The binder covered a largely helical surface near the C-terminus of a bacterial nucleotidyltransferase, where exposed leucines and alanines lay among charged side chains. No binding was measured, and every structure and outcome described here was computed.

The target had the sequence MNRRDVLSEIRNLKLPAGEYIVVGGAALAARGIRDTDDIDIVVTQSLFAELERAGWALKIRPNGKPGLHRGRVEAYLDVNCGDFERSTPWLLAHAELVDEIPVIDLETLARFKAGYGREKDVQDLRLIAKHLLMKDAAGEGAA

The starting design, a 72-residue minibinder of three helices, was QNSERLDELLKLFDEAFDRLEEIRKKGGSPIVAKYLEEFFDEVKAFVRGKMSIEEFMDFLRSLLEELRKNNQ

This is the structural model for those sequences.
């Protein structure tokens, strides 16, 4: 899924404003940084319960925390890694709007990935940093 | 902008990340996390105009030297 696919899929969910934020690889895809296979969102406790009642399948994550999934979309109560934590209310308050979709900011996403430190996370950090450097060089100084 | 300077910067950048991945594969994940945080702080300073491209490239060269020491 590219940027267009991710944004369209999220819009079609018709999720309530202020109750969710796009994270993970979908946040990168929404910004055109890379494609993603899945859409990860962090949701409020209220929305989590609503999605479960709406028939989203419960799946216990490897870390023991609950998750909900429907198709390619996965909903979590948090994405904390132990080394770096941000509360769900904090994430929602600091969300950046990408075509009206609430998406995690790249600095916060980078801090989560640095805390995880897996091969894929280091690769994503490389892409995030290149995106920031190229955006600065290509756009704002020329206007 | 100066596309040749940007290409040089991106080559140093890619080398730094290749070295970080080498350290991570050898079990140096806590060290990698520390350097990634420092690295992103410097990226932000450069993007905000707090340092020149030459200063940022000098930072990358110093980082590569430090990564070589920690890989030993």
């Amino acid at each position: 899924m590219n940027r267009r696919d991710v944004l369209s899929e999220i819009r079609n969910l018709k999720l309530p404003a202020g109750e969710y934020i796009v994270v993970g690889g979908a946040a990168l895809a929404a910004r055109g940084i890379r494609d993603t296979d899945d859409i990860d969102i962090v949701v409020t406790q209220s929305l989590f319960a609503e999605l479960e009642r709406a028939g989203w399948a419960l799946k216990i994550r490897p870390n023991g925390k609950p998750g909900l999934h429907r198709g390619r979309v996965e909903a979590y109560l948090d994405v904390n890694c132990g080394d770096f934590e941000r509360s769900t209310p904090w994430l929602l308050a600091h969300a950046e709007l990408v075509d009206e979709i609430p998406v995690i900011d790249l600095e916060t996403l980078a801090r989560f990935k640095a805390g995880y430190g897996r091969e894929k996370d280091v690769q994503d950090l490389r892409l995030i940093a290149k995106h920031l450097l190229m955006k600065d060089a290509a756009g704002e100084g020329a206007a | 902008q100066n596309s040749e300077r940007l290409d040089e910067l991106l080559k140093l950048f890619d080398e730094a990340f290749d070295r970080l991945e080498e350290i991570r594969k050898k079990g140096g994940s806590p060290i990698v996390a520390k350097y990634l945080e420092e690295f992103f702080d410097e990226v932000k300073a450069f993007v905000r105009g707090k340092m020149s491209i030459e200063e940022f490239m000098d930072f990358l060269r110093s980082l590569l030297e430090e990564l070589r020491k920690n890989n030993q």

Each variant was made from the best design so far, termed the reference, and compared with it. Replacements always refer to the binder.

Bearing F13W, the binder was predicted to bind less strongly. F13, in the first helix, had packed against target R126, A129, K130 and L133, whereas the variant could not be placed on the target with confidence. The larger indole may not have fitted a space that suited a phenyl ring.

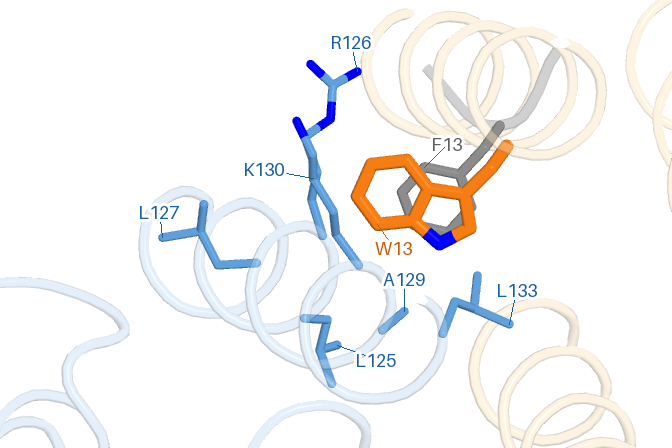
F13W is shown near target R126, A129, K130 and L133, with the old side chain in gray, the new one in orange and target residues in blue. Dashes in these pictures mark polar contacts in a single prediction; the text follows the consensus of the predictions, so the two can differ.

For L6H/D14L/F40L, the computed change in binding was a decrease. In the reference, L6 rested on target A137, D14 formed salt bridges with target R126 and K130, and F40, in the second helix, lay against target A110, L125, I128 and A129. No reliable pose emerged. Added polarity, lost charge and a smaller hydrophobic side chain could each have contributed.

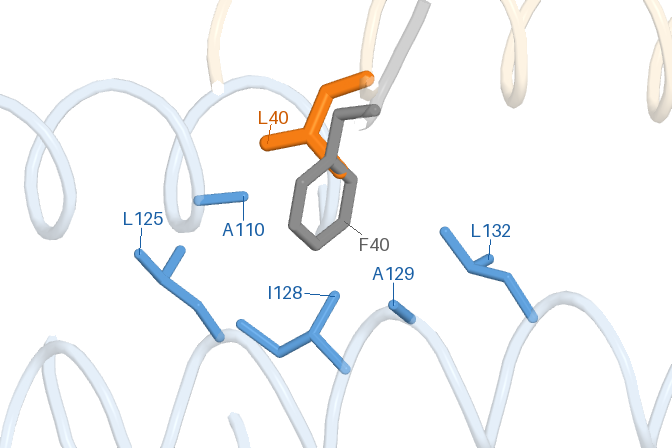
F40L is shown with target A110, L125, I128, A129 and L132.

Under E21N, the modelled interface became neither stronger nor weaker. E21, in the first helix, had sat close to the like charge of target E119, while the neutral asparagine only grazed target Q123. Relieving this apparent repulsion seemed to offer little.

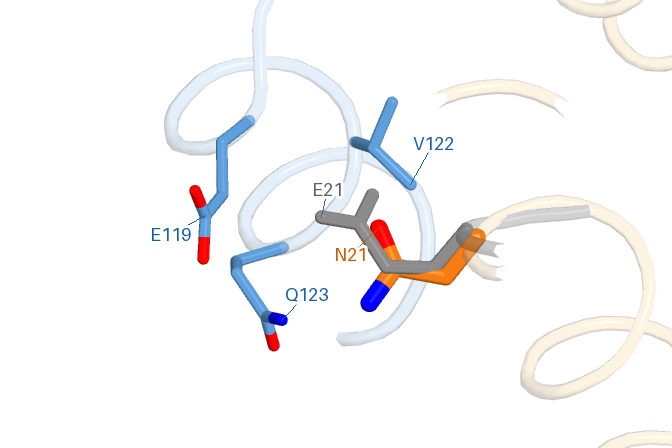
E21N is shown with target E119, V122 and Q123.

Q1N/F17M/N71L was predicted to be neutral for binding. Positions 1 and 71, near the ends of the binder, made no persistent target contact before or after. In the first helix, F17 had packed on target L125 and R126, and methionine retained only R126. Binder F40 and V43 gained contacts with target L132 and A129, respectively, which may have offset the loss.

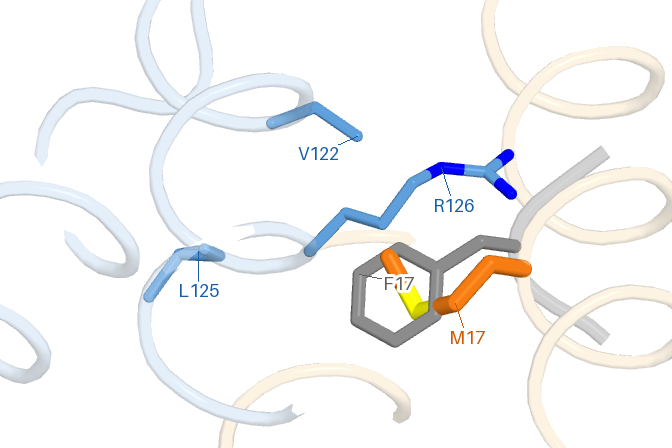
F17M is shown with target V122, L125 and R126.

Carrying D14Y, the binder formed a weaker predicted interaction than the reference. Tyrosine could not reproduce the salt bridges from aspartate to target R126 and K130, and the position of the binder became uncertain. A bulky, uncharged ring was probably a poor partner for this basic pair.

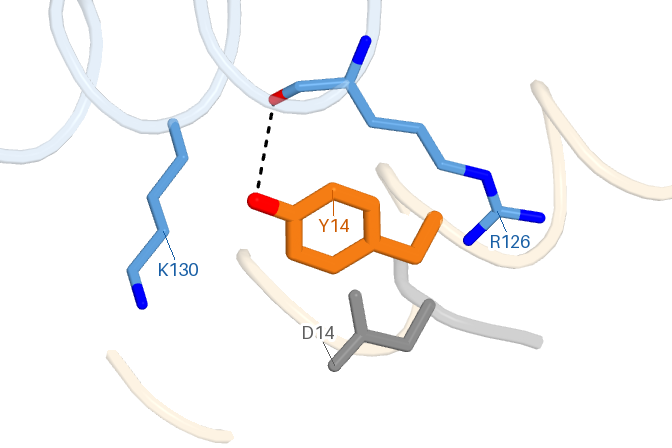
D14Y is shown with target R126 and K130.

With F17M/R24V/F39Y, the binder was expected to bind with about the same strength. M17 preserved the packing on target L125 and R126. V24 still touched target E119 but lacked the arginine's salt bridge, and Y39 lost the contact of F39 with target A129. Binder F13 also left target L133. New contacts, including a salt bridge from binder E21 to target R126, may have compensated.

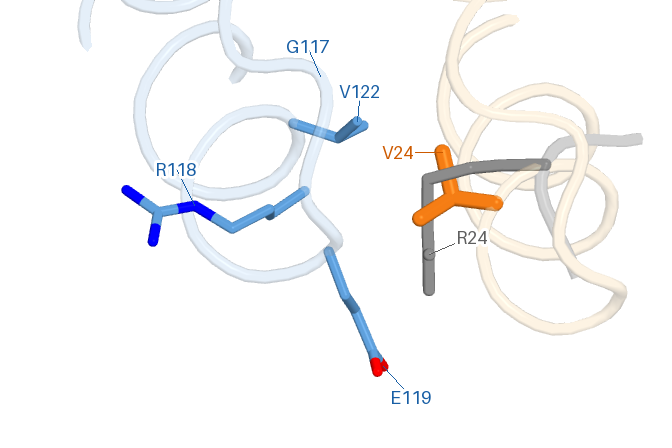
R24V is shown with target G117, R118, E119 and V122.

For V47H, the computed binding was essentially unchanged. V47, in the second helix, had only brushed target L132 and D136. Histidine packed against both and hydrogen-bonded to D136, and binder F46 also reached D136. These added contacts brought no evident gain, perhaps because partly burying polar groups carries its own cost.

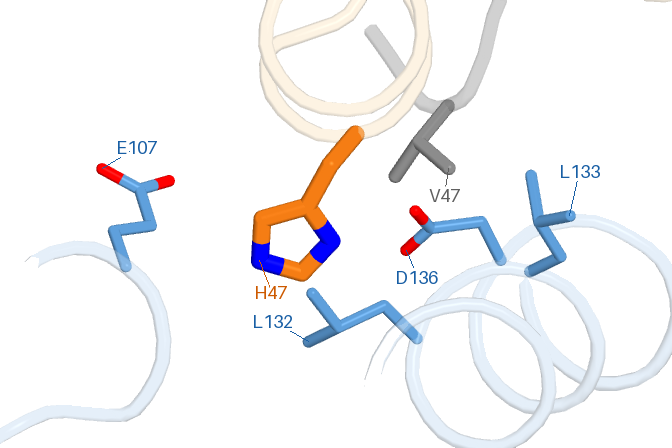
V47H is shown with target E107, L132, L133 and D136.

Under F17L/S29T/F56Y, the predicted interface weakened. F17 had lain on target L125 and R126, and F56, in the third helix, on target L133, while S29 had no lasting contact. The variant had no dependable pose. Poorer packing by leucine or a hydroxyl near L133 might have been responsible, but the effects could not be separated.

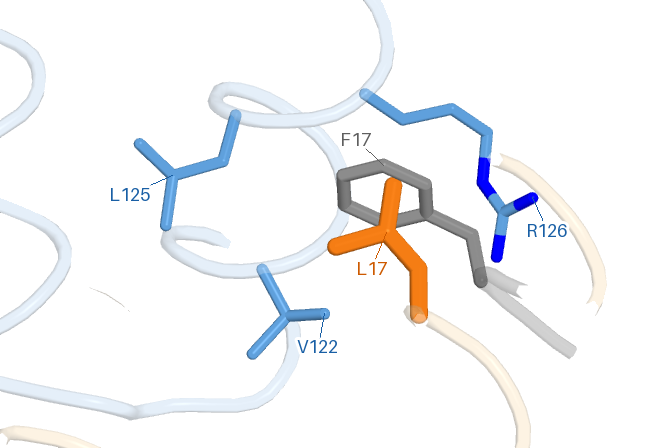
F17L is shown with target V122, L125 and R126.

Applied alone, D14L was predicted to be detrimental. Leucine offered neither charge nor side-chain hydrogen bonds to target R126 and K130, and the complex was no longer confidently modelled. This replacement could therefore have sufficed to explain the result for L6H/D14L/F40L.

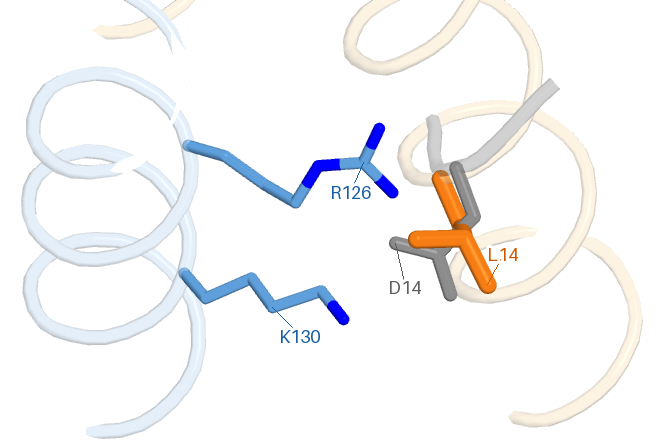
D14L is shown with target R126 and K130, with the variant laid onto the earlier design's pose.

Carrying Q1V, the binder formed a modelled interaction that roughly matched that of the reference. Neither glutamine nor valine engaged the target steadily from the N-terminal loop, so the change in polarity presumably mattered little.

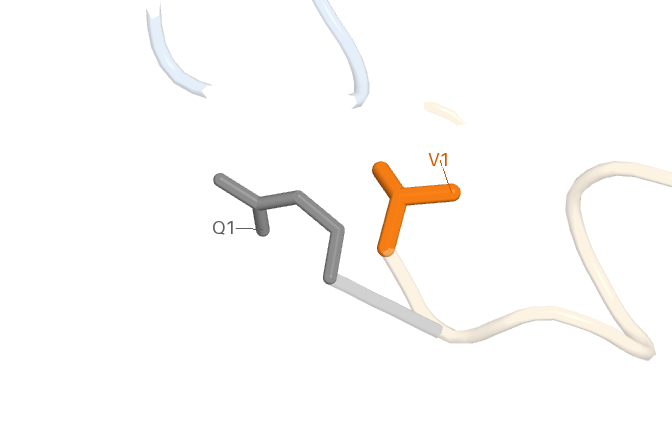
Q1V is shown with the old binder laid onto the new pose and no target residue near enough to be drawn.

Bearing K44R, the binder was predicted to bind about as strongly as before. K44, in the second helix, packed against target E107 and formed a salt bridge with it, but also lay near the positive charge of target R111. Arginine reproduced both the attraction and the repulsion, consistent with the outcome.

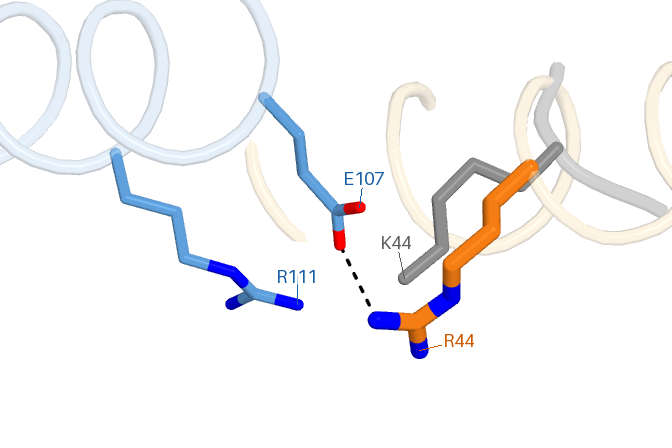
K44R is shown with target E107 and R111.

For D14Y/F17V/V43W, computed binding decreased. The replaced residues had provided salt bridges to target R126 and K130 (D14), packing on L125 and R126 (F17), and packing on L133 (V43). No trustworthy pose was obtained. Because D14Y was unfavorable alone, little could be inferred about the other two replacements.

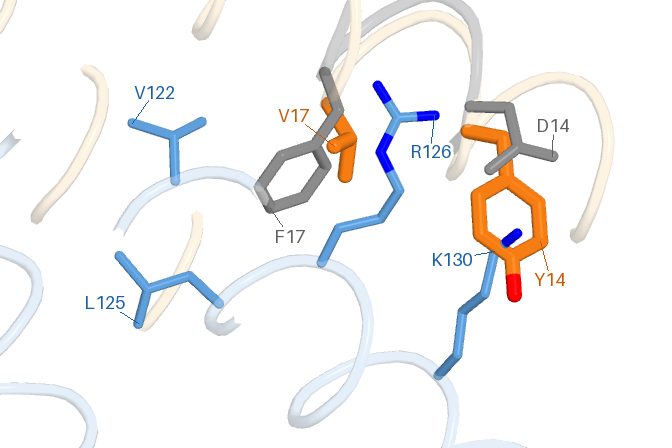
D14Y and F17V are shown with target V122, L125, R126 and K130, with the variant laid onto the earlier design's pose.

Under D14T, the interface was expected to become weaker. The salt bridges to target R126 and K130 were no longer possible, and the binder's placement was again unresolved. Although polar, threonine is uncharged and branched near the backbone, and may have been unable to reach either partner suitably.

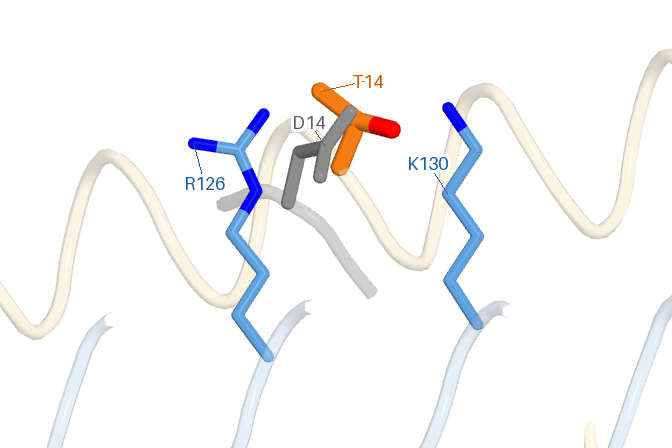
D14T is shown with target R126 and K130.

D14N/R24G/K44E was predicted to be about neutral. N14 hydrogen-bonded to target R126, and binder E21 gained a salt bridge to the same arginine. Charge at position 14 was thus dispensable in this combination, perhaps because asparagine kept the shape and some of the hydrogen bonding of aspartate. G24 lost contact with target E119. E44 formed a salt bridge with target R111 but lay near the like charge of E107, exchanging one conflict for another.

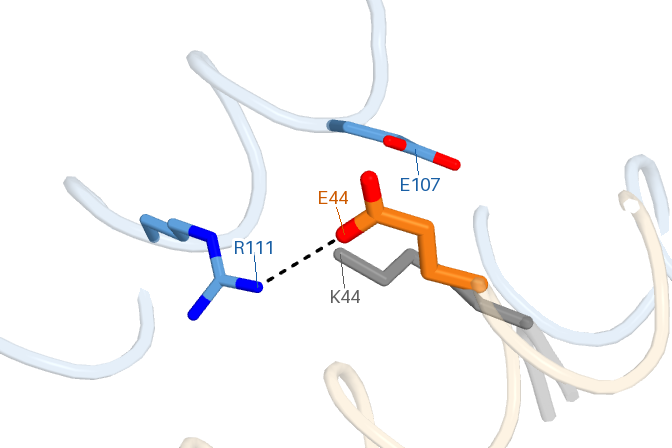
K44E is shown with target E107 and R111.

Carrying K44M, the binder formed a far stronger predicted interaction, and this variant became the reference. Methionine kept the packing on target E107 while shedding both the salt bridge and the repulsion from target R111. Binder F40 also gained contact with target L132. Lysine, arginine and glutamate had each faced a like charge here, suggesting that an uncharged chain better suited a site flanked by opposite charges.

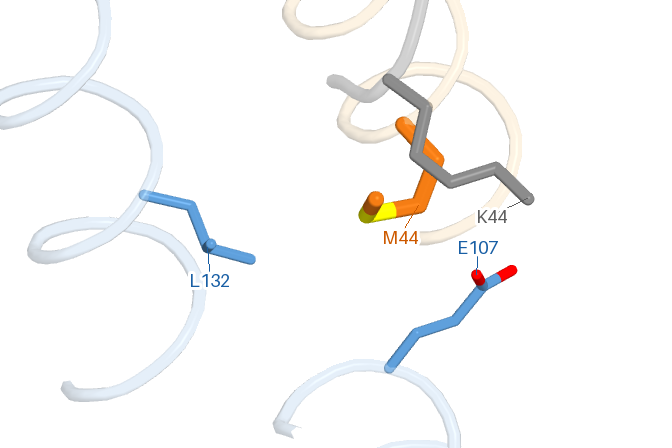
K44M is shown with target E107 and L132.

With F13D/F17M/E21V, the binder was predicted to bind less strongly than this new reference. D13 made only glancing contact with target A129, K130 and L133, where phenylalanine had packed. M17 retained target V122, L125 and R126, and V21 packed on V122, while binder R24 lost its salt bridge to target E119. F17M had been tolerated in other combinations, so the missing ring at position 13 was a plausible, though unisolated, cause.

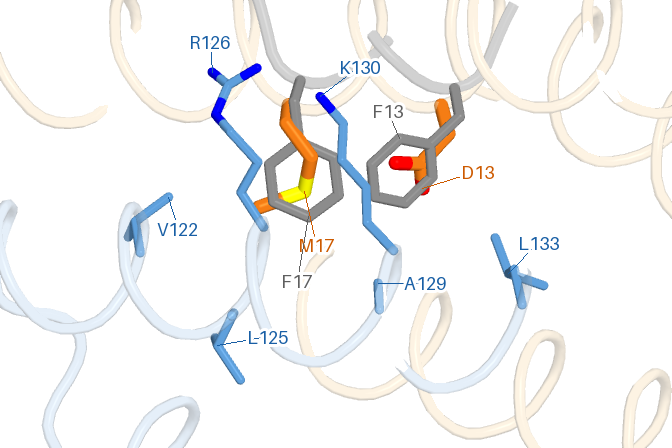
F17M and F13D are shown with target V122, L125, R126, A129, K130 and L133.

For L6F, computed binding increased, and the replacement was carried forward alongside K44M. Leucine, early in the first helix, had packed only on target A137, whereas phenylalanine also reached L133 and M134. Binder V47 gained contact with L133 as well. The larger ring appeared to cover this hydrophobic end of the site more completely.

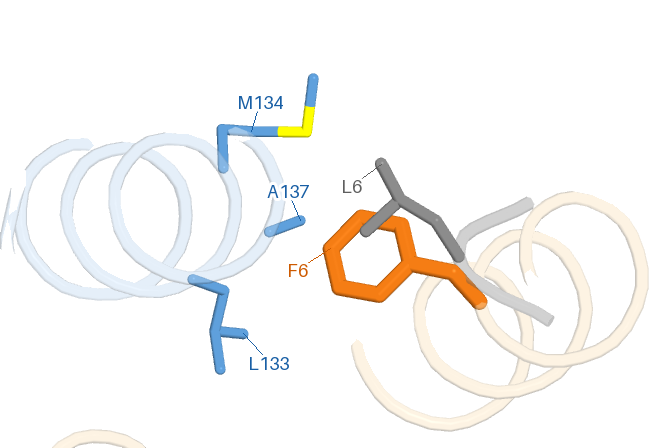
L6F is shown with target L133, M134 and A137.

Under D41L/V47N/F56I, the modelled interface became much weaker. L41 lost the salt bridge from aspartate to target R111. N47 kept contact with target L132 and hydrogen-bonded to its backbone, but gave up the valine's packing on L133 and D136. I56 scarcely reached L133, on which phenylalanine had rested. The lost ion pair and the reduced cover of L133 may both have contributed.

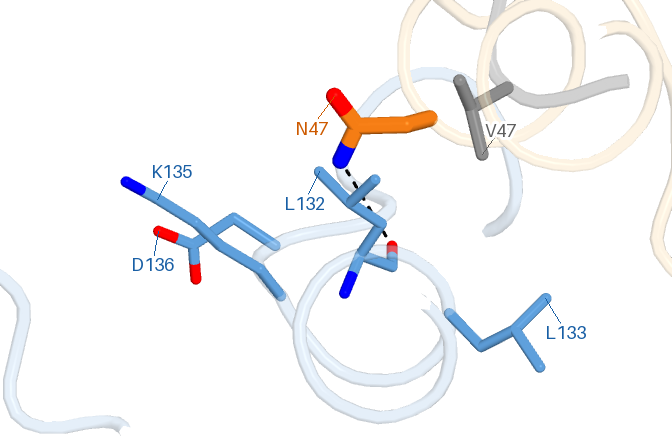
V47N is shown with target L132, L133, K135 and D136.

K25R/A33K/E37N was predicted to be beneficial, and the variant became the reference. In the second helix, A33 and E37 had only skimmed target A114. K33 formed a salt bridge with target D83 and a hydrogen bond to the backbone of G115, while N37 hydrogen-bonded to target R111. Binder L36 and F40 gained packing on target A114 and R111, respectively. R25 made no steady contact, where lysine had grazed target E119. The new polar contacts offered a likely explanation, although no replacement was tested alone.

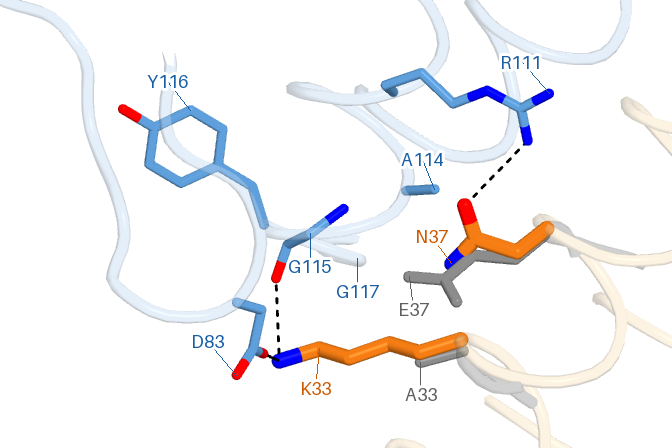
A33K and E37N are shown with target D83, R111, A114, G115, Y116 and G117.

The best design overall carried L6F/K25R/A33K/E37N/K44M. Its interface was confidently modelled, and its predicted binding was far better than that of the starting design.

Its sequence was QNSERFDELLKLFDEAFDRLEEIRRKGGSPIVKKYLNEFFDEVMAFVRGKMSIEEFMDFLRSLLEELRKNNQ

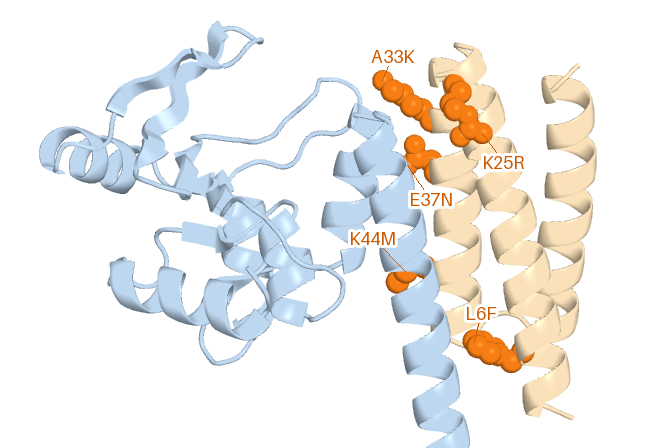
The final complex is shown with the target in pale blue, the binder in pale orange and side chains that differ from the start as orange spheres.

Taken together, the predictions favored hydrophobic cover of the target helix from V122 to A137, especially around L133. Binder F6, F13, F17, L36, F40, V43, F46, V47 and F56 supplied this cover. Phenylalanine was preferred to leucine at position 6 and to tryptophan at position 13, while position 17 tolerated methionine in combination. At position 44, between target E107 and R111, uncharged methionine was favored over the charged residues tried.

Around this core, the predictions favored aspartate at binder position 14, facing target R126 and K130, with asparagine tolerated in one combination. The best design also paired binder D18 and E21 with R126, D41 and N37 with R111, K33 with D83, and R48 with E107, though these were not tested individually. The models argued against tyrosine, leucine or threonine at position 14 and, less directly, against stripping the packing from L133. Changes at the N-terminus, or an added hydrogen bond from position 47, offered no predicted advantage.